Q: How does a binder grip a surface where greasy side chains lie beside charges of both signs? The target is an AlpA family phage regulatory protein from Burkholderiales, and the design is a 93-residue minibinder.

Target: MNIGMKPIYIDLPSVASVTSLSETTIQRLVRESQFPKPRQLSGNRVAWLVREVDEWSEARPISDLPPPMNTGARKKAA

Starting binder: SAEELIDAYIDAVTRRIAEVFGIDPDDPDLLMMLRLGASSGPGLAALEGIEKYANNEVEILVEEIEDPDEARRIARRVKRDIRRIRRELLAAA

A model of the two together, with the target as the first chain:
Amino acid sequence: MNIGMKPIYIDLPSVASVTSLSETTIQRLVRESQFPKPRQLSGNRVAWLVREVDEWSEARPISDLPPPMNTGARKKAA
Amino acid sequence: SAEELIDAYIDAVTRRIAEVFGIDPDDPDLLMMLRLGASSGPGLAALEGIEKYANNEVEILVEEIEDPDEARRIARRVKRDIRRIRRELLAAA
Repeated sequence: MNIGMKPIYIDLPSVASVTSLSETTIQRLVRESQFPKPRQLSGNRVAWLVREVDEWSEARPISDLPPPMNTGARKKAA
Repeated sequence: SAEELIDAYIDAVTRRIAEVFGIDPDDPDLLMMLRLGASSGPGLAALEGIEKYANNEVEILVEEIEDPDEARRIARRVKRDIRRIRRELLAAA
């Protein structure tokens, strides 16, 4: 998919896209110190170092929750 | 300039959110989130990003309000104020 270059820094919409989390969830996790903080690049410009997002992603535990009710079928394919 | 408007918008939105939720207006986490919004686009497009991320922060903050009808009323009011501030700053520029 990304044949050319891997970005070094990414913004919040991109982080949400690549992690499959909502932007609001990521904002909450940063506030709670459960997600890496962005780095200041210049003035009011901040962004995430991709390597830190990757490291966070690889540290996520494997889920032990049951799958959602509509997994594989919309409420048992009614 | 675009930078002056961005600074003014971040400052005014921070003060409004801090006032409503009883937060220190110099809260570094709030400032960081609004700067994320500013970073989502060049020049004056940053103002739209600031509004978007400020709205997200308001949604997080109202989760601490036990009454869901009150939470929705406060969130709607503050989001309206955030948009109004942007419009007023642009009209004055």

A: It has to cover the nonpolar groups while finding partners for the polar ones it takes out of water. All structures and binding effects here are computed, not measured.

Q: The binder's Ser40, in helix 2, has no steady target contact. Is complex formation favoured or disfavoured by S40A?

A: Strongly favoured, in the prediction, and this variant becomes the incumbent, the design to build on. Ala40 makes no steady contact either; alanine may simply stabilise the helix.

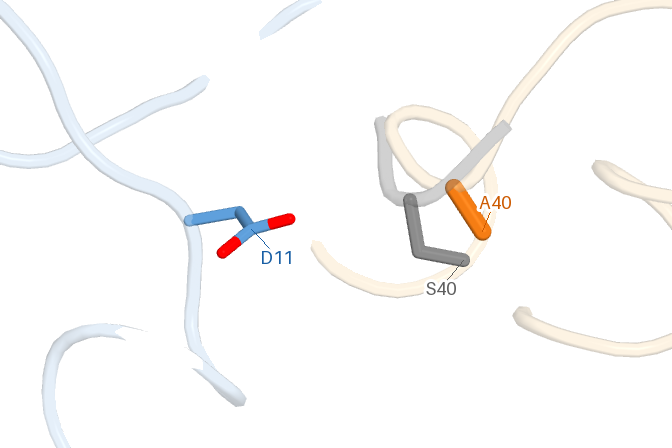
S40A near target Asp11, with the old side chain gray, the new one orange and target residues blue. The close-ups each come from a single predicted structure, whose polar contacts are dashed; only those that persist from model to model count as bonds in the text.

Q: Leu36, also in helix 2, rests against target Pro38, Val46 and Trp48. Does L36Y reduce binding?

A: Yes, predicted binding falls sharply. Tyr36 misses Trp48, and binder Ser39 loses its hydrogen bond to the target's Asn44 backbone. The larger ring may fit poorly among its present neighbours.

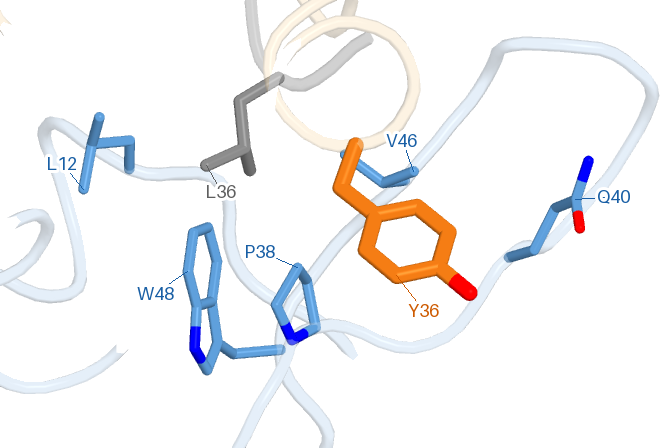
L36Y with target Leu12, Pro38, Gln40, Val46 and Trp48.

Q: Lys52, in helix 3, forms a salt bridge with target Glu23. Does K52E weaken the interaction?

A: Yes, greatly, as modelled. No reliable binding arrangement emerges, plausibly because an attractive charge pair becomes a repulsive one.

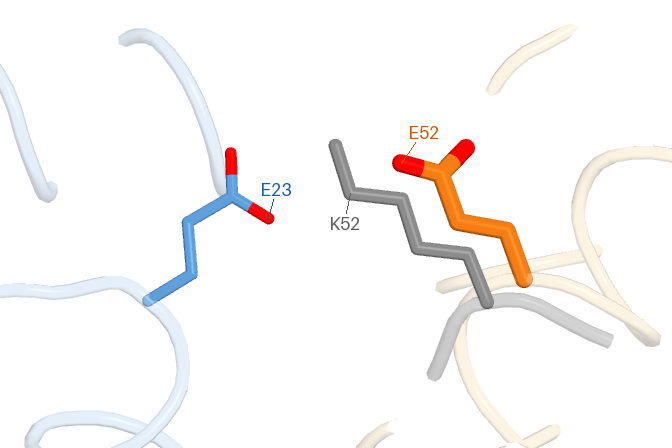
K52E with target Glu23.

Q: L36Y/I65V changes the leucine on target Pro38, Val46 and Trp48, plus a loop residue without steady contacts. Is complex formation favoured?

A: It is predicted to be strongly disfavoured. Tyr36 keeps those partners and adds target Leu12 and Gln27, while Val65 stays unengaged. The contacts alone do not explain the loss.

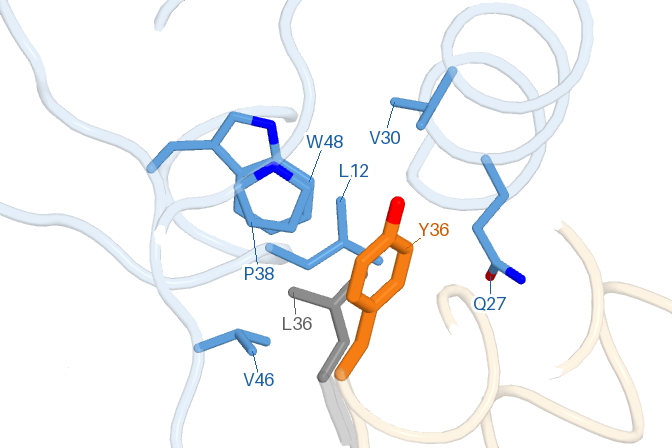
L36Y amid target Leu12, Gln27, Val30, Pro38, Val46 and Trp48.

Q: Binder Lys52 pairs with target Glu23, and Asn56 hydrogen-bonds to target Thr24 and Gln27. Does K52N/N56R reduce binding?

A: Yes, a large drop is expected. Asn52 has no steady partner, and Arg56 keeps only a bond to Gln27. The thinner polar network probably matters, though either substitution could be responsible.

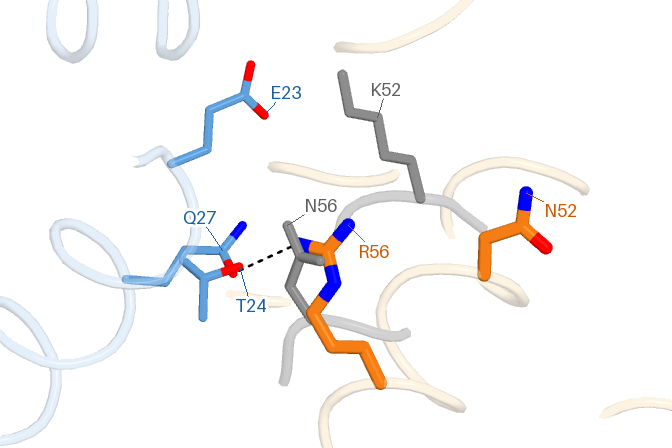
K52N/N56R with target Glu23, Thr24 and Gln27.

Q: Does N56D alone, replacing that partner of target Thr24 and Gln27, weaken the interaction?

A: Yes, the computed interaction is much weaker. Asp56 loses those hydrogen bonds and sits close to target Glu23, where like charges probably repel.

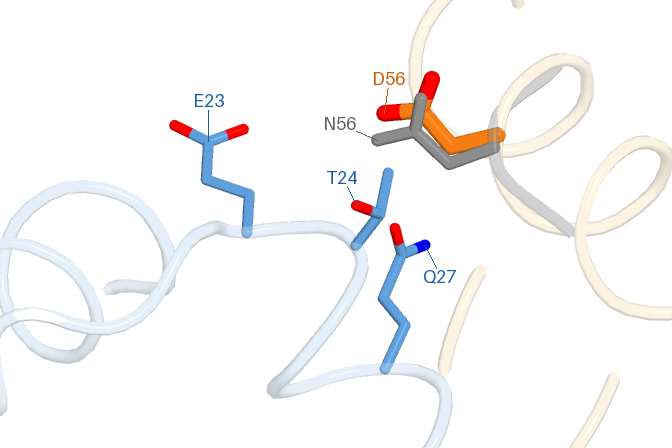
N56D with target Glu23, Thr24 and Gln27.

Q: Binder Met32 touches target Lys37 and Pro38, Met33 touches target Gln27 and Val30, and Glu63 pairs with target Arg28. Does M32L/M33D/E63T favour the complex?

A: No, the prediction strongly disfavours it. Leu32 meets target Pro38 and Val46, and Asp33 pairs with target Arg31, but Thr63 gives up Arg28. The new salt bridge apparently cannot repay the combined losses.

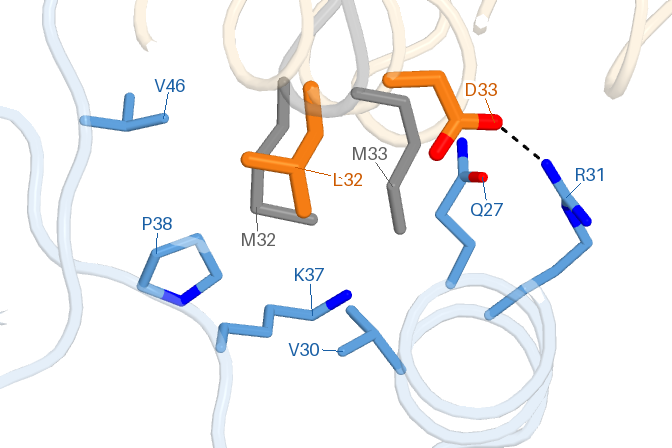
M32L/M33D with target Gln27, Val30, Arg31, Lys37, Pro38 and Val46.

Q: G41Y/P42N/E66D alters binder loop residues with no lasting target contacts. Does it reduce binding?

A: No, predicted binding increases, making this the incumbent. Of the new residues only Asn42 engages, hydrogen-bonding to target Arg45. Binder Arg35 also bonds to target Gln40, and binder Ala40 meets target Pro13. The loop may settle better, but no single substitution can take the credit.

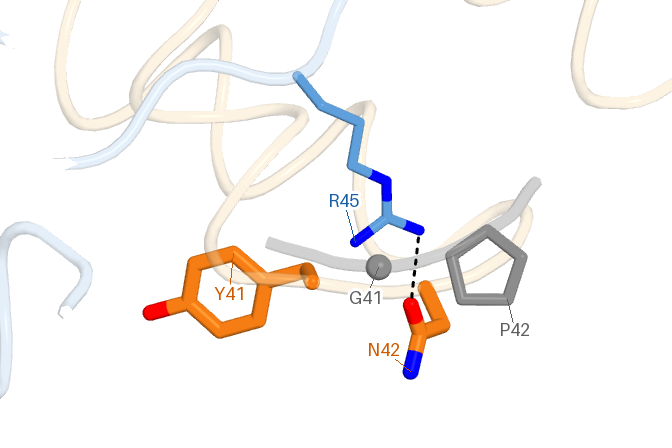
G41Y/P42N with target Arg45.

Q: I23L/L36Y changes a noncontacting loop residue and the leucine against target Pro38, Val46 and Trp48. Does the interaction weaken?

A: Yes, severely, in the prediction. Leu23 stays unengaged, Tyr36 adds target Leu12 and Gln27, and binder Arg35 loses target Gln40. Accommodating the ring may strain its surroundings.

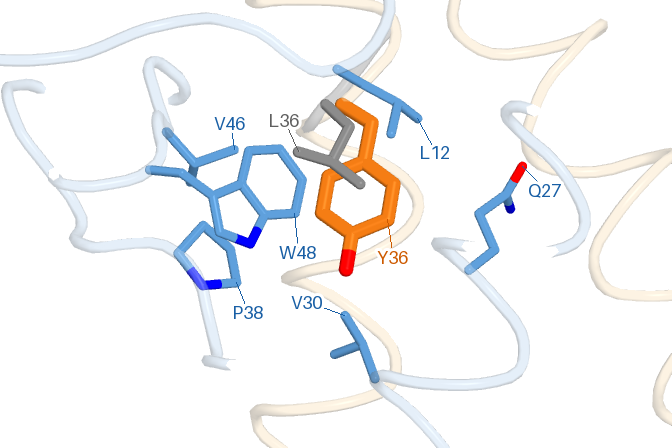
L36Y beside target Leu12, Gln27, Val30, Pro38, Val46 and Trp48.

Q: Binder Pro28 has no steady partner, and Leu36 still occupies its nonpolar patch. Is complex formation favoured or disfavoured by P28E/L36Y?

A: Disfavoured, as computed. Glu28 finds no partner. Tyr36 touches target Asp11, Leu12 and Val46 and bonds to the Leu12 backbone, but leaves Pro38 and Trp48. Contacts shift elsewhere too, suggesting a less suitable seating.

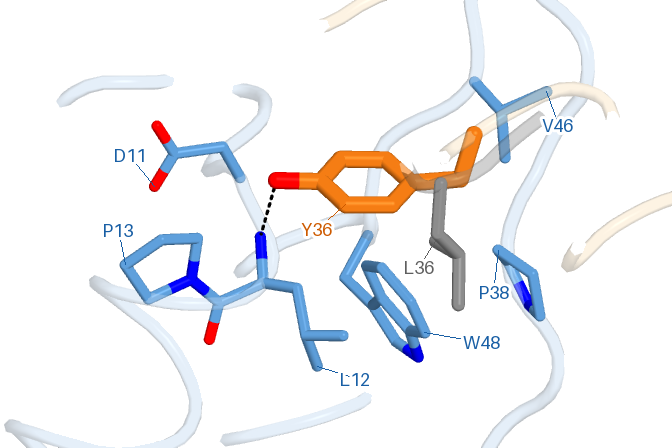
L36Y with target Asp11, Leu12, Pro13, Pro38, Val46 and Trp48.

Q: Binder Ala40 touches target Pro13, Tyr53 engages target Leu12, Glu23 and Gln27, and Ile60 covers target Thr24, Gln27 and Arg28. Does A40L/Y53A/I60V reduce binding?

A: Yes, expected binding drops steeply. Leu40 keeps Pro13, but Ala53 retains only its backbone bond to Gln27, and Val60 reaches only Arg28. The smaller side chains probably leave helix 3 underpacked.

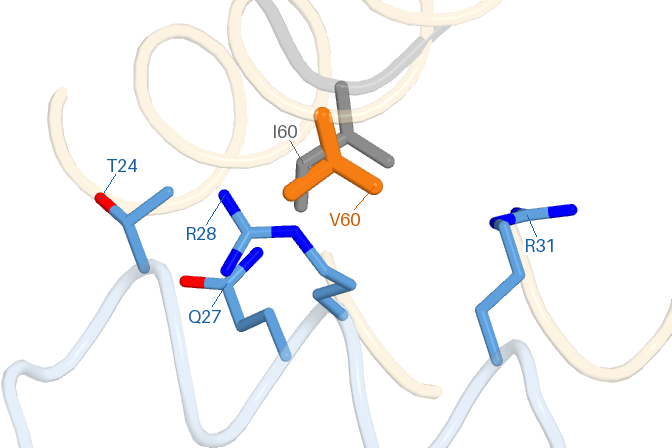
I60V with target Thr24, Gln27, Arg28 and Arg31.

Q: Tyr9, in binder helix 1, makes no regular target contact. Does Y9F weaken the interaction?

A: No, the modelled interaction is essentially unaffected, and the incumbent stays. Phe9 is also away from the target, so the hydroxyl seems dispensable.

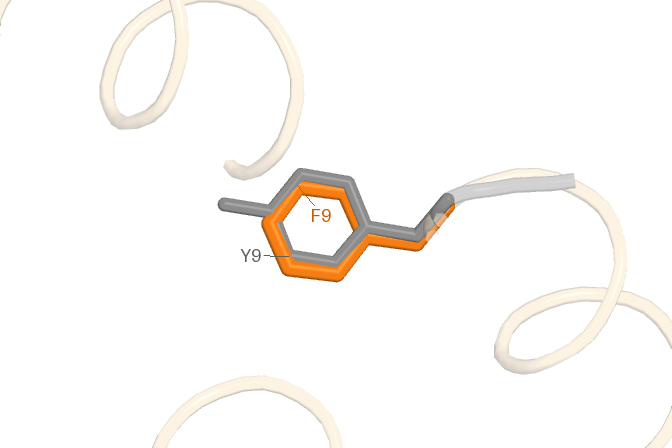
Y9F, with no target residue near enough to draw.

Q: The binder's loop residue Ile65 also lacks a partner. Is complex formation favoured or disfavoured by I65V alone?

A: Neither, by prediction, so it is not kept. Val65 remains unengaged, and its neutrality points to the tyrosine as the problem in L36Y/I65V.

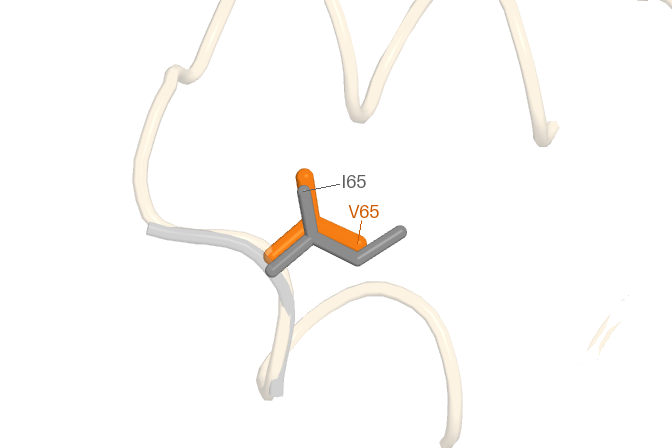
I65V, with no target residue in drawing range.

Q: Binder Leu30 has no steady contact, Leu36 sits on target Pro38, Val46 and Trp48, and Glu63 pairs with target Arg28. Does L30F/L36F/E63K reduce binding?

A: Yes, predicted binding is far poorer, and the binder cannot be placed with confidence. Lysine facing Arg28 and the added aromatic bulk are both possible causes.

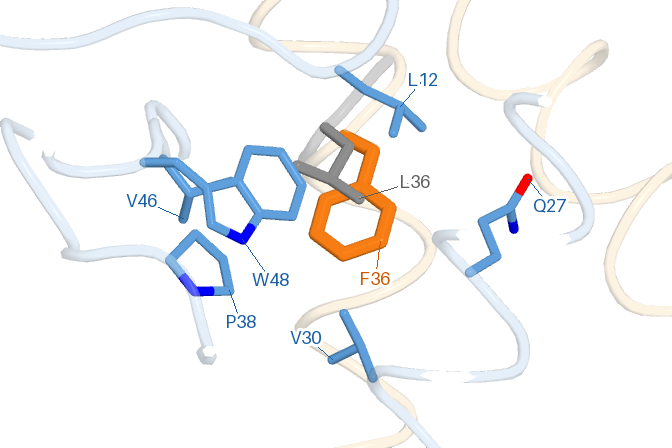
L36F with target Leu12, Gln27, Val30, Pro38, Val46 and Trp48.

Q: Binder Met33 lies on target Gln27 and Val30, a helical turn from Leu36 on its nonpolar patch. Does M33A/L36Y weaken the interaction?

A: No, the computed interaction tightens, and this becomes the incumbent. Ala33 only grazes target Arg31, while Tyr36 nestles against target Leu12, Gln27, Val46 and Trp48. Binder Ala40 gains target Asp11, and binder Tyr53 now leans on Gln27. Every earlier Tyr36 variant retains Met33, so shortening that neighbour may make room for the ring, although M33A is not tested alone.

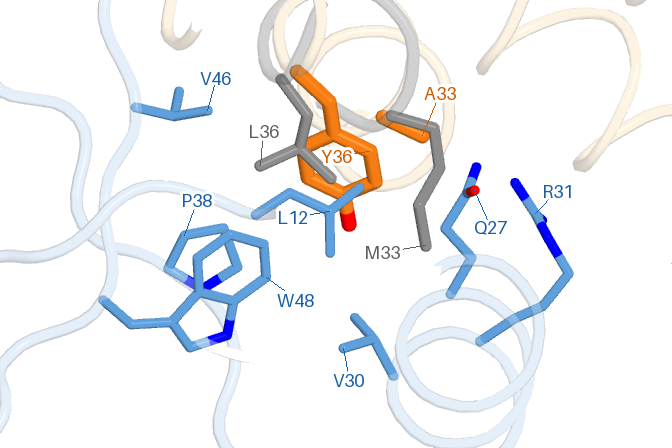
M33A/L36Y with target Leu12, Gln27, Val30, Arg31, Pro38, Val46 and Trp48.

Q: Binder Ala33 brushes target Arg31, while Glu57 forms a salt bridge with that arginine and hydrogen-bonds to target Gln27. Does A33L/E57T favour the complex?

A: No, formation is predicted to be heavily disfavoured. Leu33 presses on Gln27, which Thr57 scarcely reaches, and the salt bridge is gone. That loss, renewed crowding near binder Tyr36, or both may be responsible.

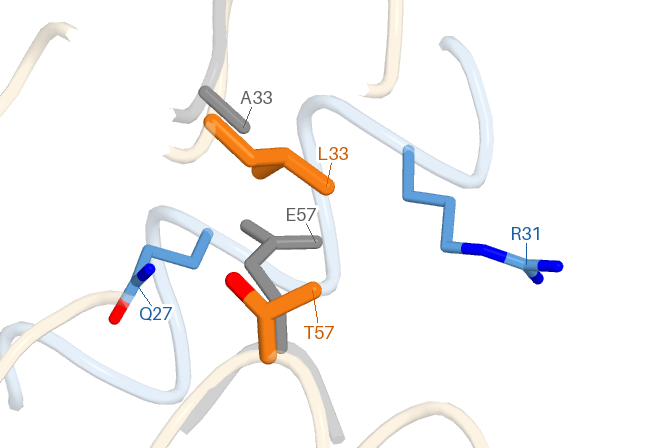
A33L/E57T with target Gln27 and Arg31.

Q: Binder Tyr36 spans target Leu12, Gln27, Val46 and Trp48. Does Y36I reduce binding?

A: Yes, by a wide predicted margin. Ile36 trades Gln27 for target Pro38, and binder Asn56 also stops packing against Gln27. With alanine at binder position 33, the tyrosine's reach seems important.

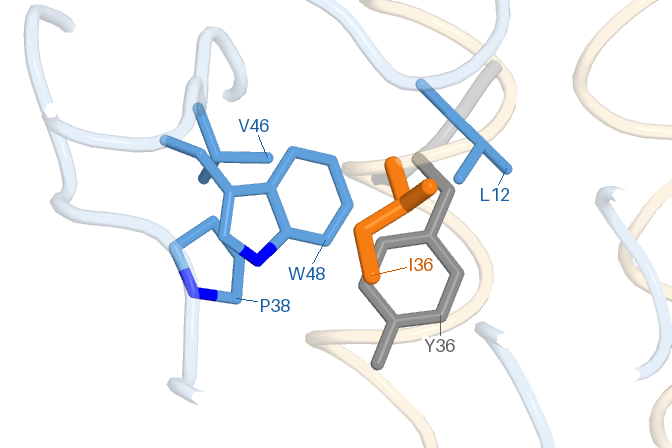
Y36I, with the old binder overlaid on the new pose, beside target Leu12, Pro38, Val46 and Trp48.

Q: Binder Leu30 skims target Arg31, Met32 touches target Lys37 and Pro38, and Tyr53 lies against target Leu12, Glu23 and Gln27. Does L30V/M32Y/Y53L weaken the interaction?

A: Yes, the modelled interaction is far weaker. Val30 has no steady contact, Tyr32 loses Pro38, and Leu53 lacks the tyrosine's packing and hydrogen bond with Glu23. Any of these losses could contribute.

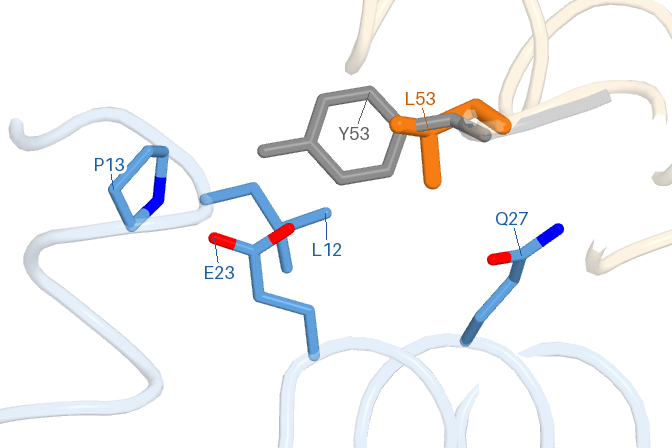
Y53L with target Leu12, Pro13, Glu23 and Gln27.

Q: Which design comes out best overall?

A: The one carrying M33A/L36Y/S40A/G41Y/P42N/E66D. It is predicted to bind far better than the start, with a confidently modelled interface.

Final binder: SAEELIDAYIDAVTRRIAEVFGIDPDDPDLLMALRYGASAYNGLAALEGIEKYANNEVEILVEEIDDPDEARRIARRVKRDIRRIRRELLAAA

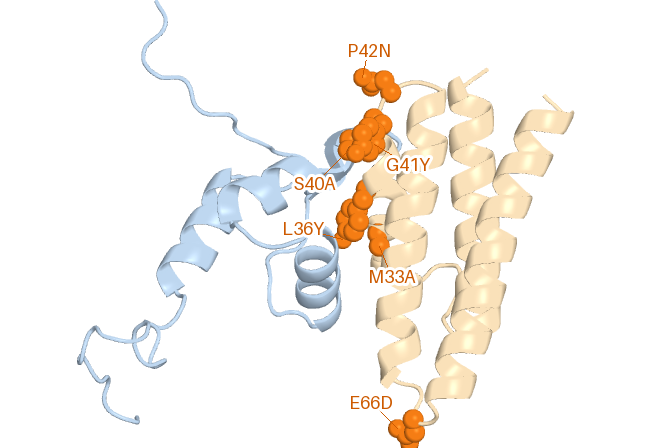
The final complex, with the target pale blue, the binder pale orange and side chains that differ from the start as orange spheres.

Q: What does this target want from a binder?

A: The predictions favour a helix 2 that fits closely over target Leu12, Val46 and Trp48. Binder positions 33 and 36 appear best chosen together: tyrosine at 36 does well beside a small Ala33, whereas leucine does better beside Met33. Alanine is preferred to serine at binder position 40. Nearby, binder Met32 covers target Lys37 and Pro38, binder Arg35 and Ser39 hydrogen-bond to target Asn44, and the favoured loop offers Asn42 to target Arg45.

Along helix 3, they favour complementary charges: binder Lys52 against target Glu23, and binder Glu57 and Glu63 against target Arg31 and Arg28 respectively. Between these, the binder keeps a neutral amide at Asn56, a hydrogen-bonding ring at Tyr53 and nonpolar bulk at Ile60, though only positions 52 and 56 in this helix are tested singly.

The predictions argue against placing an acid near target Glu23, giving up those salt bridges, trimming the packing side chains of helix 3, or putting a ring at binder position 36 while position 33 is bulky. Extra contacts alone are no assurance of better predicted binding.